# Designing a Minibinder Against a Redoxin Domain

The surface that the binder covered was made mostly of loops. It combined a run of exposed hydrophobic side chains with several arginines and stretches of accessible backbone. It belonged to a redoxin domain-containing protein from a Candidatus Helarchaeota archaeon.

Target sequence: MKDKFNMVGMKIPEFTLPNSRGDRVNIQEFMGKKVLLILLRGLMDPFCQAHIVRLAKEIEKFEQLNTEIYAITADRFENARRLELRYAKRKFPIFFDRTREVVKLLHQEVWILRLGRMPAILILDKKGIVQWAYYGDSMRDIPSNKTLFEVIEKISS

Starting binder, 65 residues: GKKLSKAEKRALRILKQLVEHADDFYDEDGFFNKNKLIKKLRELAKKHPDLKKHIEAMIKIVQSQ

Predicted structure:
């Protein structure tokens, strides 16, 4: 089971993060839209890079599904900006959590013997309720866009 | 459930401390530097000779990544 922390059914905690474009965005500003909330492993991780690339390539489909991407790296501004420019291709910003307070609040796992932070995905409905949660067991354990679209399409309104 | 030995409990505390300070092993570019982690584990094996076997097992796991 990939919802390791029983997040499904819970209201997402309120938080505000800065992003790669110089804005600060509270998660509640996305009320009225679905949210794809992504906990990234890091800039130099090739599976993380590939994930961002395929999200960017299909950004129009997420837009058609009324879904906003909120991708978080537990890193500094400069690395979030590099993630956006190199891999998101300016299609969406990358949020950064330098203090790690938000990624800890969202239960991003650290597996020190597997080289650090693990990927995770939460999908929120328009009211900010978690409808799906996926905490990866390895650096490559990241759902495909097809899987994400199937989940998002099942979320009413 | 098997009850953990005193050495196993101490080894788990070392792992928890490493997790709490995981940022020490990240480079400026957000890269997790496994050589920094291996260096730290070798230092801990010298500091805690009674845990040498446990820490060497940790090193082998890291090296396999």
């Amino acid at each position: 089971m990939k919802d390791k922390f029983n997040m499904v059914g819970m209201k997402i905690p309120e938080f505000t993060l800065p992003n790669s474009r110089g804005d600060r965005v509270n998660i509640q500003e996305f009320m009225g839209k679905k949210v794809l909330l992504i906990l990234l492993r890091g800039l130099m991780d090739p599976f993380c890079q590939a994930h961002i690339v395929r999200l960017a390539k299909e950004i129009e489909k997420f837009e058609q599904l009324n879904t906003e991407i909120y991708a978080i790296t537990a890193d500094r501004f400069e690395n979030a900006r590099r993630l956006e420019l190199r891999y998101a291709k300016r299609k969406f910003p990358i949020f950064f959590d330098r203090t790690r307070e938000v990624v800890k609040l969202l239960h991003q796992e650290v597996w020190i013997l597997r080289l650090g932070r693990m990927p995770a995905i939460l999908i929120l409905d328009k009211k900010g309720i978690v409808q799906w949660a996926y905490y990866g067991d390895s650096m490559r354990d990241i759902p495909s866009n097809k899987t994400l679209f199937e989940v998002i399409e099942k979320i009413s309104s | 459930g098997k009850k953990l030995s005193k050495a196993e409990k101490r080894a788990l505390r070392i792992l928890k401390q490493l997790v709490e300070h995981a940022d020490d092993f990240y480079d400026e570019d957000g890269f997790f530097n496994k050589n920094k982690l291996i260096k730290k584990l070798r230092e801990l094996a010298k500091k805690h000779p009674d845990l040498k076997k446990h820490i060497e097992a940790m090193i082998k796991i890291v090296q396999s990544q």

The binder's three helices gathered around the target's Ile112, Leu113 and Leu115. The end of helix 1 and the following loop reached the target's Arg100, Arg117, Arg76, Asn79 and Met44.

All structures and binding outcomes here were predicted by computer, and none was measured. Each trial edited the binder, starting from the best design so far.

## Trial 1: Phe25 to His

The model's output for this edit was greatly impaired binding to the target. Phe25, in helix 1, had rested against the target's Ile112, and the variant could not be placed reliably. Histidine is smaller and more polar, so it probably made a poorer partner for isoleucine.

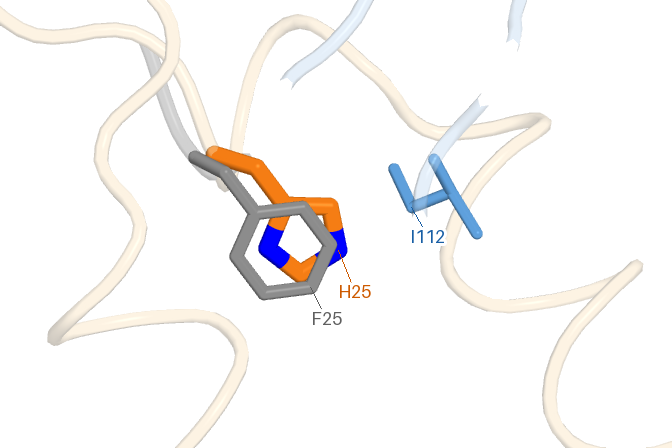
Phe25 to His near the target's Ile112, overlaid on the earlier pose, with the old side chain gray, the new one orange and target residues blue. Each close-up shows one of several predicted models, with close polar atoms joined by dashes; a bond that most other predictions lack is treated as absent in the text.

## Trial 2: Leu18 to Pro, Ala22 to Gly, Tyr26 to His, Glu28 to Tyr

It seemed from the prediction that this variant bound far less strongly than the best design so far. Leu18 and, marginally, Ala22 had met the target's Ile112, while loop residues Tyr26 and Glu28 had engaged its Arg117 and Arg76. No dependable pose emerged. Proline and glycine may have destabilized helix 1, but no edit could be singled out.

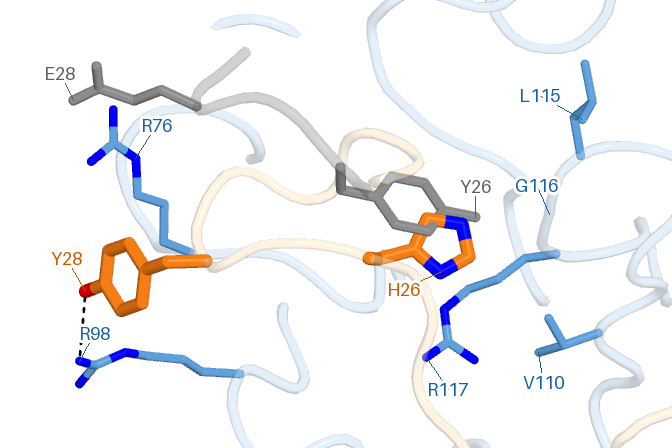
Tyr26 to His and Glu28 to Tyr, with target residues including Arg76 and Arg117.

## Trial 3: Glu28 to His, Leu37 to Val, Ile61 to Pro, Gln65 to Tyr

Against the target, these edits made for a much worse predicted binder. Glu28 had formed a salt bridge with the target's Arg76, and Leu37, Ile61 and Gln65 had lain along its Ile112 to Leu115 stretch. The variant's position was uncertain. Proline in helix 3 was one plausible cause among several.

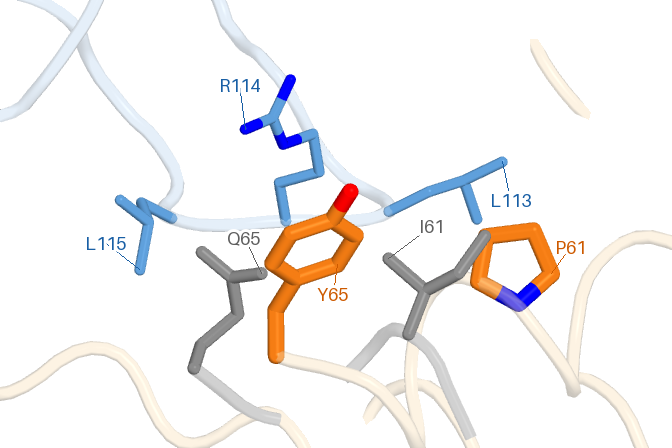
Gln65 to Tyr and Ile61 to Pro beside the target's Leu113, Arg114 and Leu115.

## Trial 4: Leu18 to Phe, Glu28 to Ser, Phe31 to Glu, Leu37 to Phe

The computed outcome was a large loss of binding, with no trustworthy pose. Both leucines had touched the target's Ile112, where added rings could have caused crowding. The loop also gave up the charge of Glu28 and the Phe31 ring that had met the target's Met44. These effects could not be separated.

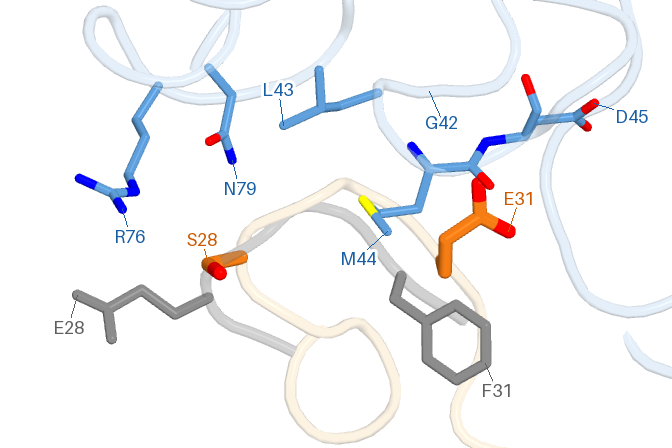
Glu28 to Ser and Phe31 to Glu, overlaid on the earlier pose near the target's Met44, Arg76 and Asn79.

## Trial 5: Glu28 to Asp, Asp29 to Gly, Lys34 to Met, Met58 to Phe

Of the two, this variant and the best design so far, the better predicted binder was the latter, by far. Lys34 had contacted the target's Leu115, Met58 its Leu113, and the two acidic residues the region around Asn79. The model found no convincing placement. A looser loop or a bulkier helix 3 might have contributed.

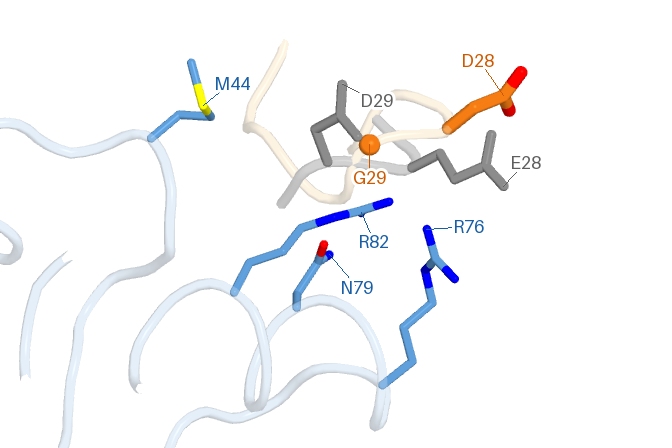
Glu28 to Asp and Asp29 to Gly, overlaid on the earlier pose near the target's Met44, Arg76, Asn79 and Arg82.

## Trial 6: Leu37 to His

The model indicated severely impaired binding for this edit. Leu37, in helix 2, had pressed against the target's Ile112, and the variant had no reliable pose. As at position 25, a polar ring probably fitted badly in the hydrophobic surroundings of that isoleucine.

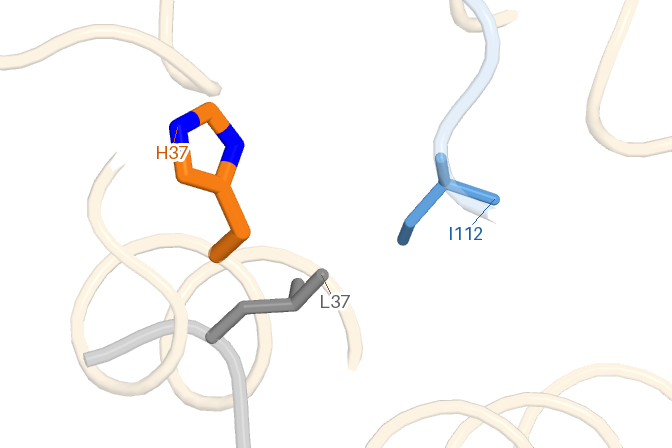
Leu37 to His beside the target's Ile112.

## Trial 7: Leu15 to His, Leu18 to Ala, Asp29 to Glu, Gly30 to Leu

This variant appeared, in the model, to bind much less strongly than the best design so far. The helix 1 leucines had covered the target's Leu113 and Ile112, whereas Asp29 and Gly30 had only grazed the target. Its placement was unresolved. Reduced hydrophobic cover or a turn strained by losing glycine could have been responsible.

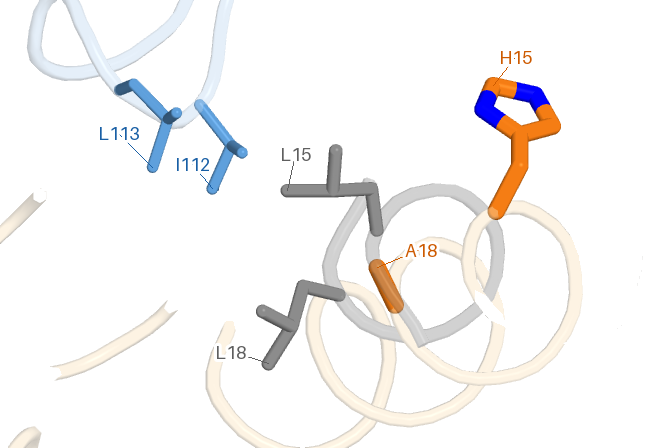
Leu15 to His and Leu18 to Ala, overlaid on the earlier pose near the target's Ile112 and Leu113.

## Trial 8: Tyr26 to Gln

This edit made for a worse predicted binder against the target. Tyr26 had lain against the target's Arg117 and hydrogen-bonded to its backbone. Glutamine instead touched and hydrogen-bonded to Arg100. The binder also lost contact between Val19 and Val110 and between Phe25 and Ile112, along with the Glu28 backbone bond to Asn79. The tyrosine therefore seemed to help seat its neighbors.

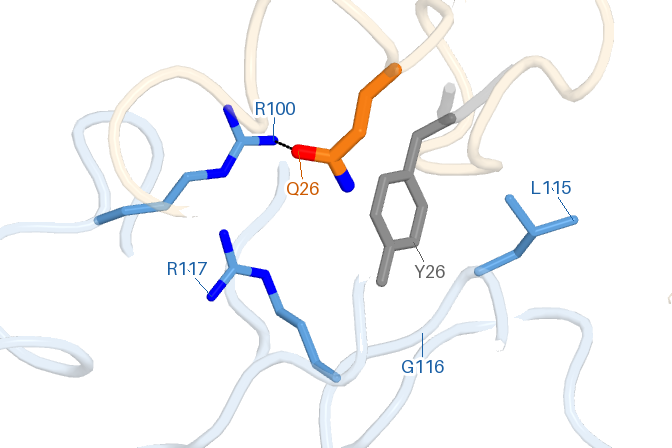
Tyr26 to Gln with the target's Arg100, Leu115, Gly116 and Arg117.

## Trial 9: Asp23 to Tyr

The predicted outcome was a steep loss of binding. Asp23, in helix 1, had formed salt bridges with the target's Arg100 and Arg117. The variant could not be positioned with confidence, probably because a bulky neutral ring could not replace a carboxylate between positive charges.

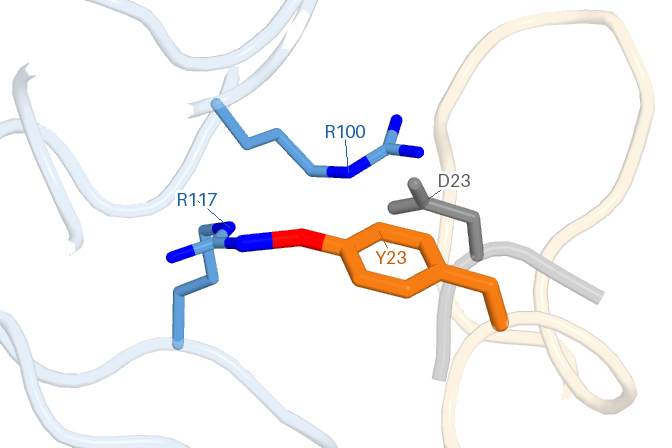
Asp23 to Tyr beside the target's Arg100 and Arg117.

## Trial 10: Val19 to Asn

Between this variant and the best design so far, the model favored the variant as the better binder. Val19, in helix 1, had touched the target's Val110 and Ile112. Asparagine kept the Ile112 contact and added a hydrogen bond to that residue's backbone. Even a hydrophobic loop has polar backbone groups, and satisfying one likely explained the gain. Asn19 was carried forward.

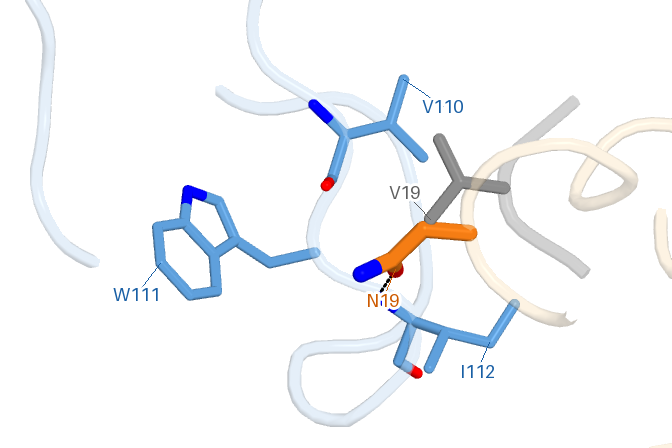
Val19 to Asn with the target's Val110, Trp111 and Ile112.

## Trial 11: Asp23 to Glu, Phe31 to Gly, Leu41 to Phe, Val62 to Ala

The model's output for these edits was improved binding. Glu23 kept the salt bridges to the target's Arg100 and Arg117. Phe41, in helix 2, reached the target's Leu113, where leucine had made no steady contact. Gly31 and Ala62 largely withdrew from Met44 and Leu113, respectively.

Elsewhere, Asn19 gained contact with the target's Val110 and a hydrogen bond to its backbone. Asp29 traded a salt bridge with the target's Arg82 for contact with Met44, and Leu18 eased away from Ile112. No single edit could take the credit, and all four were carried forward.

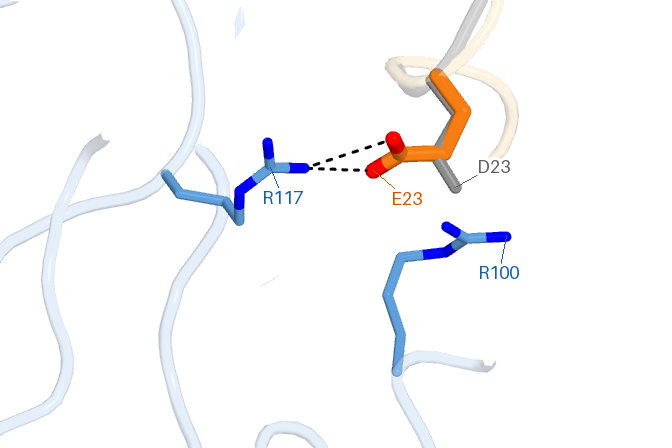
Asp23 to Glu beside the target's Arg100 and Arg117.

## Trial 12: Glu23 to Arg

It seemed from the model that this variant bound less strongly than the best design so far. Arginine still touched the target's Arg100, but it replaced the salt bridges with a close approach of like charges, the likely cause. The binder's Leu15 and Leu18 gained contact with Ile112 while Phe25 lost it.

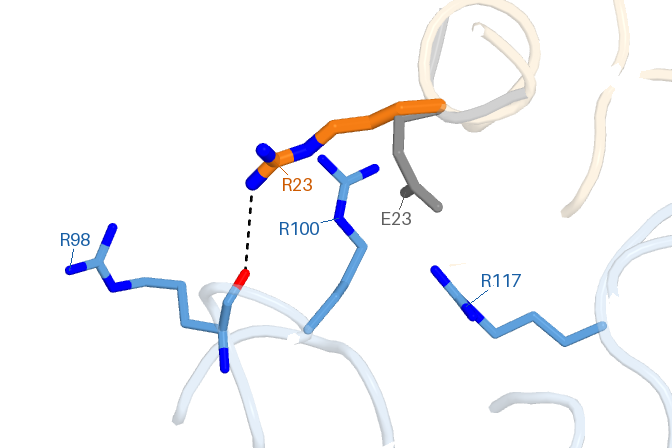
Glu23 to Arg with the target's Arg98, Arg100 and Arg117.

## Trial 13: Glu28 to Asp

Against the target, this edit made for an essentially unchanged predicted binder. Glu28 by now bonded to the target's Arg76 and Asn79 through its own backbone, which aspartate could do equally well. Leu15 and Leu18 again replaced Phe25 against Ile112, so that shift alone seemed harmless. Glu28 was retained.

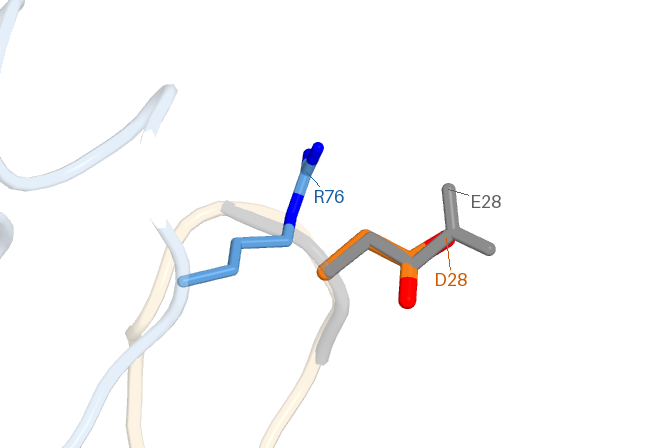
Glu28 to Asp beside the target's Arg76.

## Trial 14: Leu18 to Ala

The computed outcome was no real change in binding. Leu18 by then only brushed the target's Ile112, as did alanine, so there was probably little to lose. Leu15 and Phe41 gained contact with Ile112, and Asn19 packed less against Val110. Leu18 was retained.

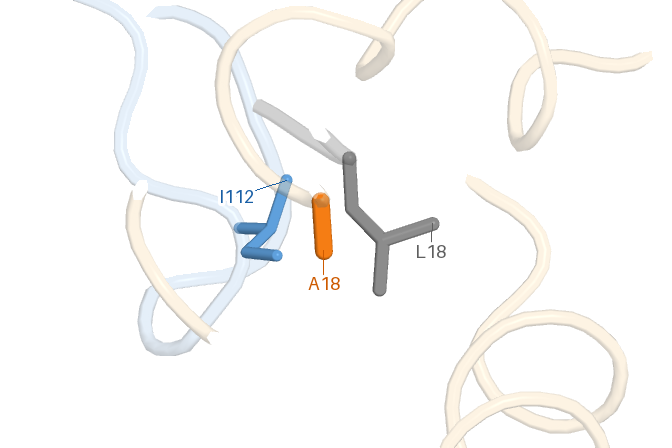
Leu18 to Ala beside the target's Ile112.

## Trial 15: Asn19 to Ile, Asp29 to Leu, Phe32 to Trp, Lys34 to Trp

Of this variant and the best design so far, the latter was predicted to bind much better. Isoleucine could not reproduce the bonds from Asn19 to the target's backbone, and leucine removed the charge beside its Met44. Tryptophans may also have crowded Leu115, which Phe32 and Lys34 had touched. Without a credible pose, the cause remained open.

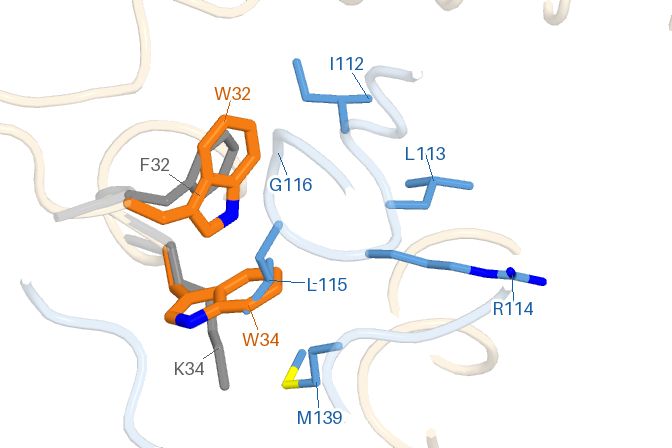
Phe32 to Trp and Lys34 to Trp, overlaid on the earlier pose near the target's Ile112 to Gly116 and Met139.

## Trial 16: Glu28 to Asp, Phe32 to Tyr, Leu37 to Met, Gln65 to Asn

The model indicated greatly impaired binding for these edits. Tyr32 kept the target's Leu115 and Gly116 but lost Ile112, and Asp28 lost the bond to Arg76. Asn19 and Asp29 lost packing against Val110 and Met44.

Some contacts were new. Met37 added the target's Leu115, Phe41 added Ile112, and Asn65 exchanged Arg114 for Met139 and a hydrogen bond to the Leu113 backbone. Since Asp28 alone had been neutral, the other edits or their combination were the likelier cause.

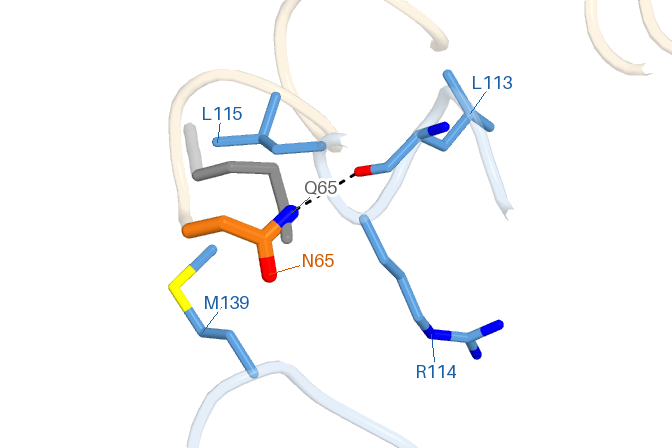
Gln65 to Asn with the target's Leu113, Arg114, Leu115 and Met139.

## Trial 17: Phe25 to Ile, Tyr26 to Asn, Glu28 to Asp, Ala62 to Glu

This variant appeared, by computation, to bind far less strongly than the best design so far, and its pose was indeterminate. It removed the rings that had met the target's Ile112 and Arg117, shortened Glu28, and put a charge near Leu113 and Leu115. Earlier single edits made the lost rings reasonable suspects.

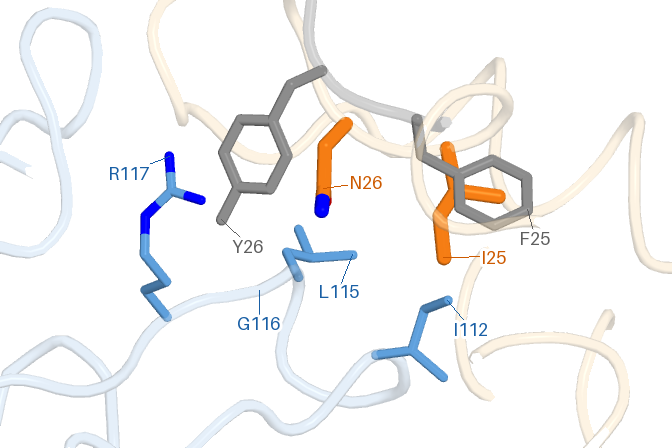
Tyr26 to Asn and Phe25 to Ile, overlaid on the earlier pose near the target's Ile112, Leu115, Gly116 and Arg117.

## Trial 18: Glu23 to Gln, Glu28 to Ala, Phe32 to Tyr, Leu37 to Glu

These edits made for a far worse predicted binder, with no secure placement on the target. Gln23 removed the charge facing the target's Arg100 and Arg117, and Ala28 trimmed the loop near Arg76. Tyr32 and Glu37 brought polar groups to positions facing Ile112. Several of these changes could have contributed.

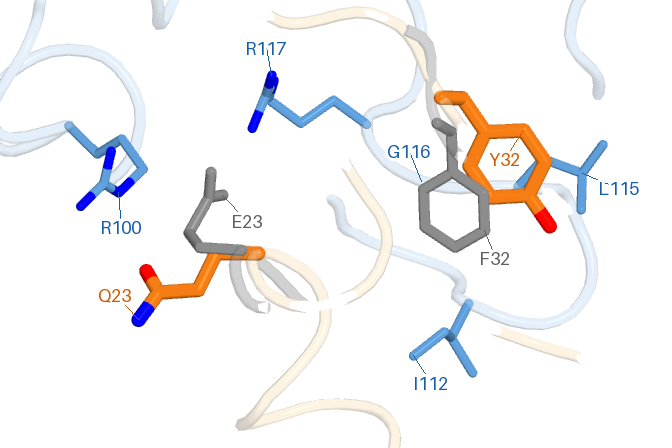
Phe32 to Tyr and Glu23 to Gln, overlaid on the earlier pose near target residues including Arg100, Ile112 and Arg117.

## Trial 19: Phe32 to Met

The modelled outcome was a large loss of binding. Methionine touched the same target residues as Phe32 had, namely Ile112, Leu115 and Gly116, although Asn19 lost packing against Val110 and Lys34 against Leu115. The contacts did not fully explain so large a drop. A rigid phenyl ring may have braced the binder's loop better than a flexible chain.

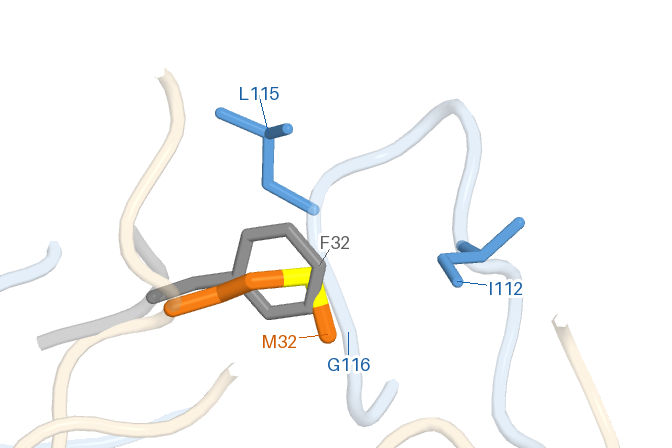
Phe32 to Met with the target's Ile112, Leu115 and Gly116.

## What the target wants from a binder

The best design overall came from trial 11 and was predicted to bind far better than the start, with a confidently modelled interface. It carried Val19 to Asn, Asp23 to Glu, Phe31 to Gly, Leu41 to Phe and Val62 to Ala.

Final binder: GKKLSKAEKRALRILKQLNEHAEDFYDEDGGFNKNKLIKKFRELAKKHPDLKKHIEAMIKIAQSQ

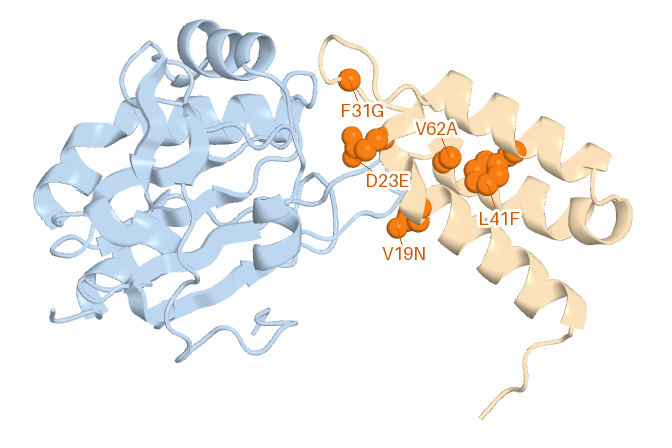
The whole final complex, with the target pale blue, the binder pale orange and side chains that differ from the start as orange spheres.

The predictions favored hydrophobic cover for the target's Ile112, supplied by the binder's Phe25, Phe32 and Leu37. The binder's Leu15, Phe41, Met58 and Ile61 surrounded Leu113, although none was tested alone. Polar groups were favored where they had partners: Asn19 at the backbone of the target's Val110 and Ile112, an acidic residue at binder position 23 for Arg100 and Arg117, and Tyr26 along Arg117. The binder's position 18 tolerated alanine, and position 28, which bonded through its backbone, tolerated aspartate.

The predictions disfavored histidine at binder positions 25 and 37, a neutral ring or positive charge at 23, and glutamine at 26. They also disfavored methionine at 32, where hydrophobicity alone did not appear to replace the shape of phenylalanine.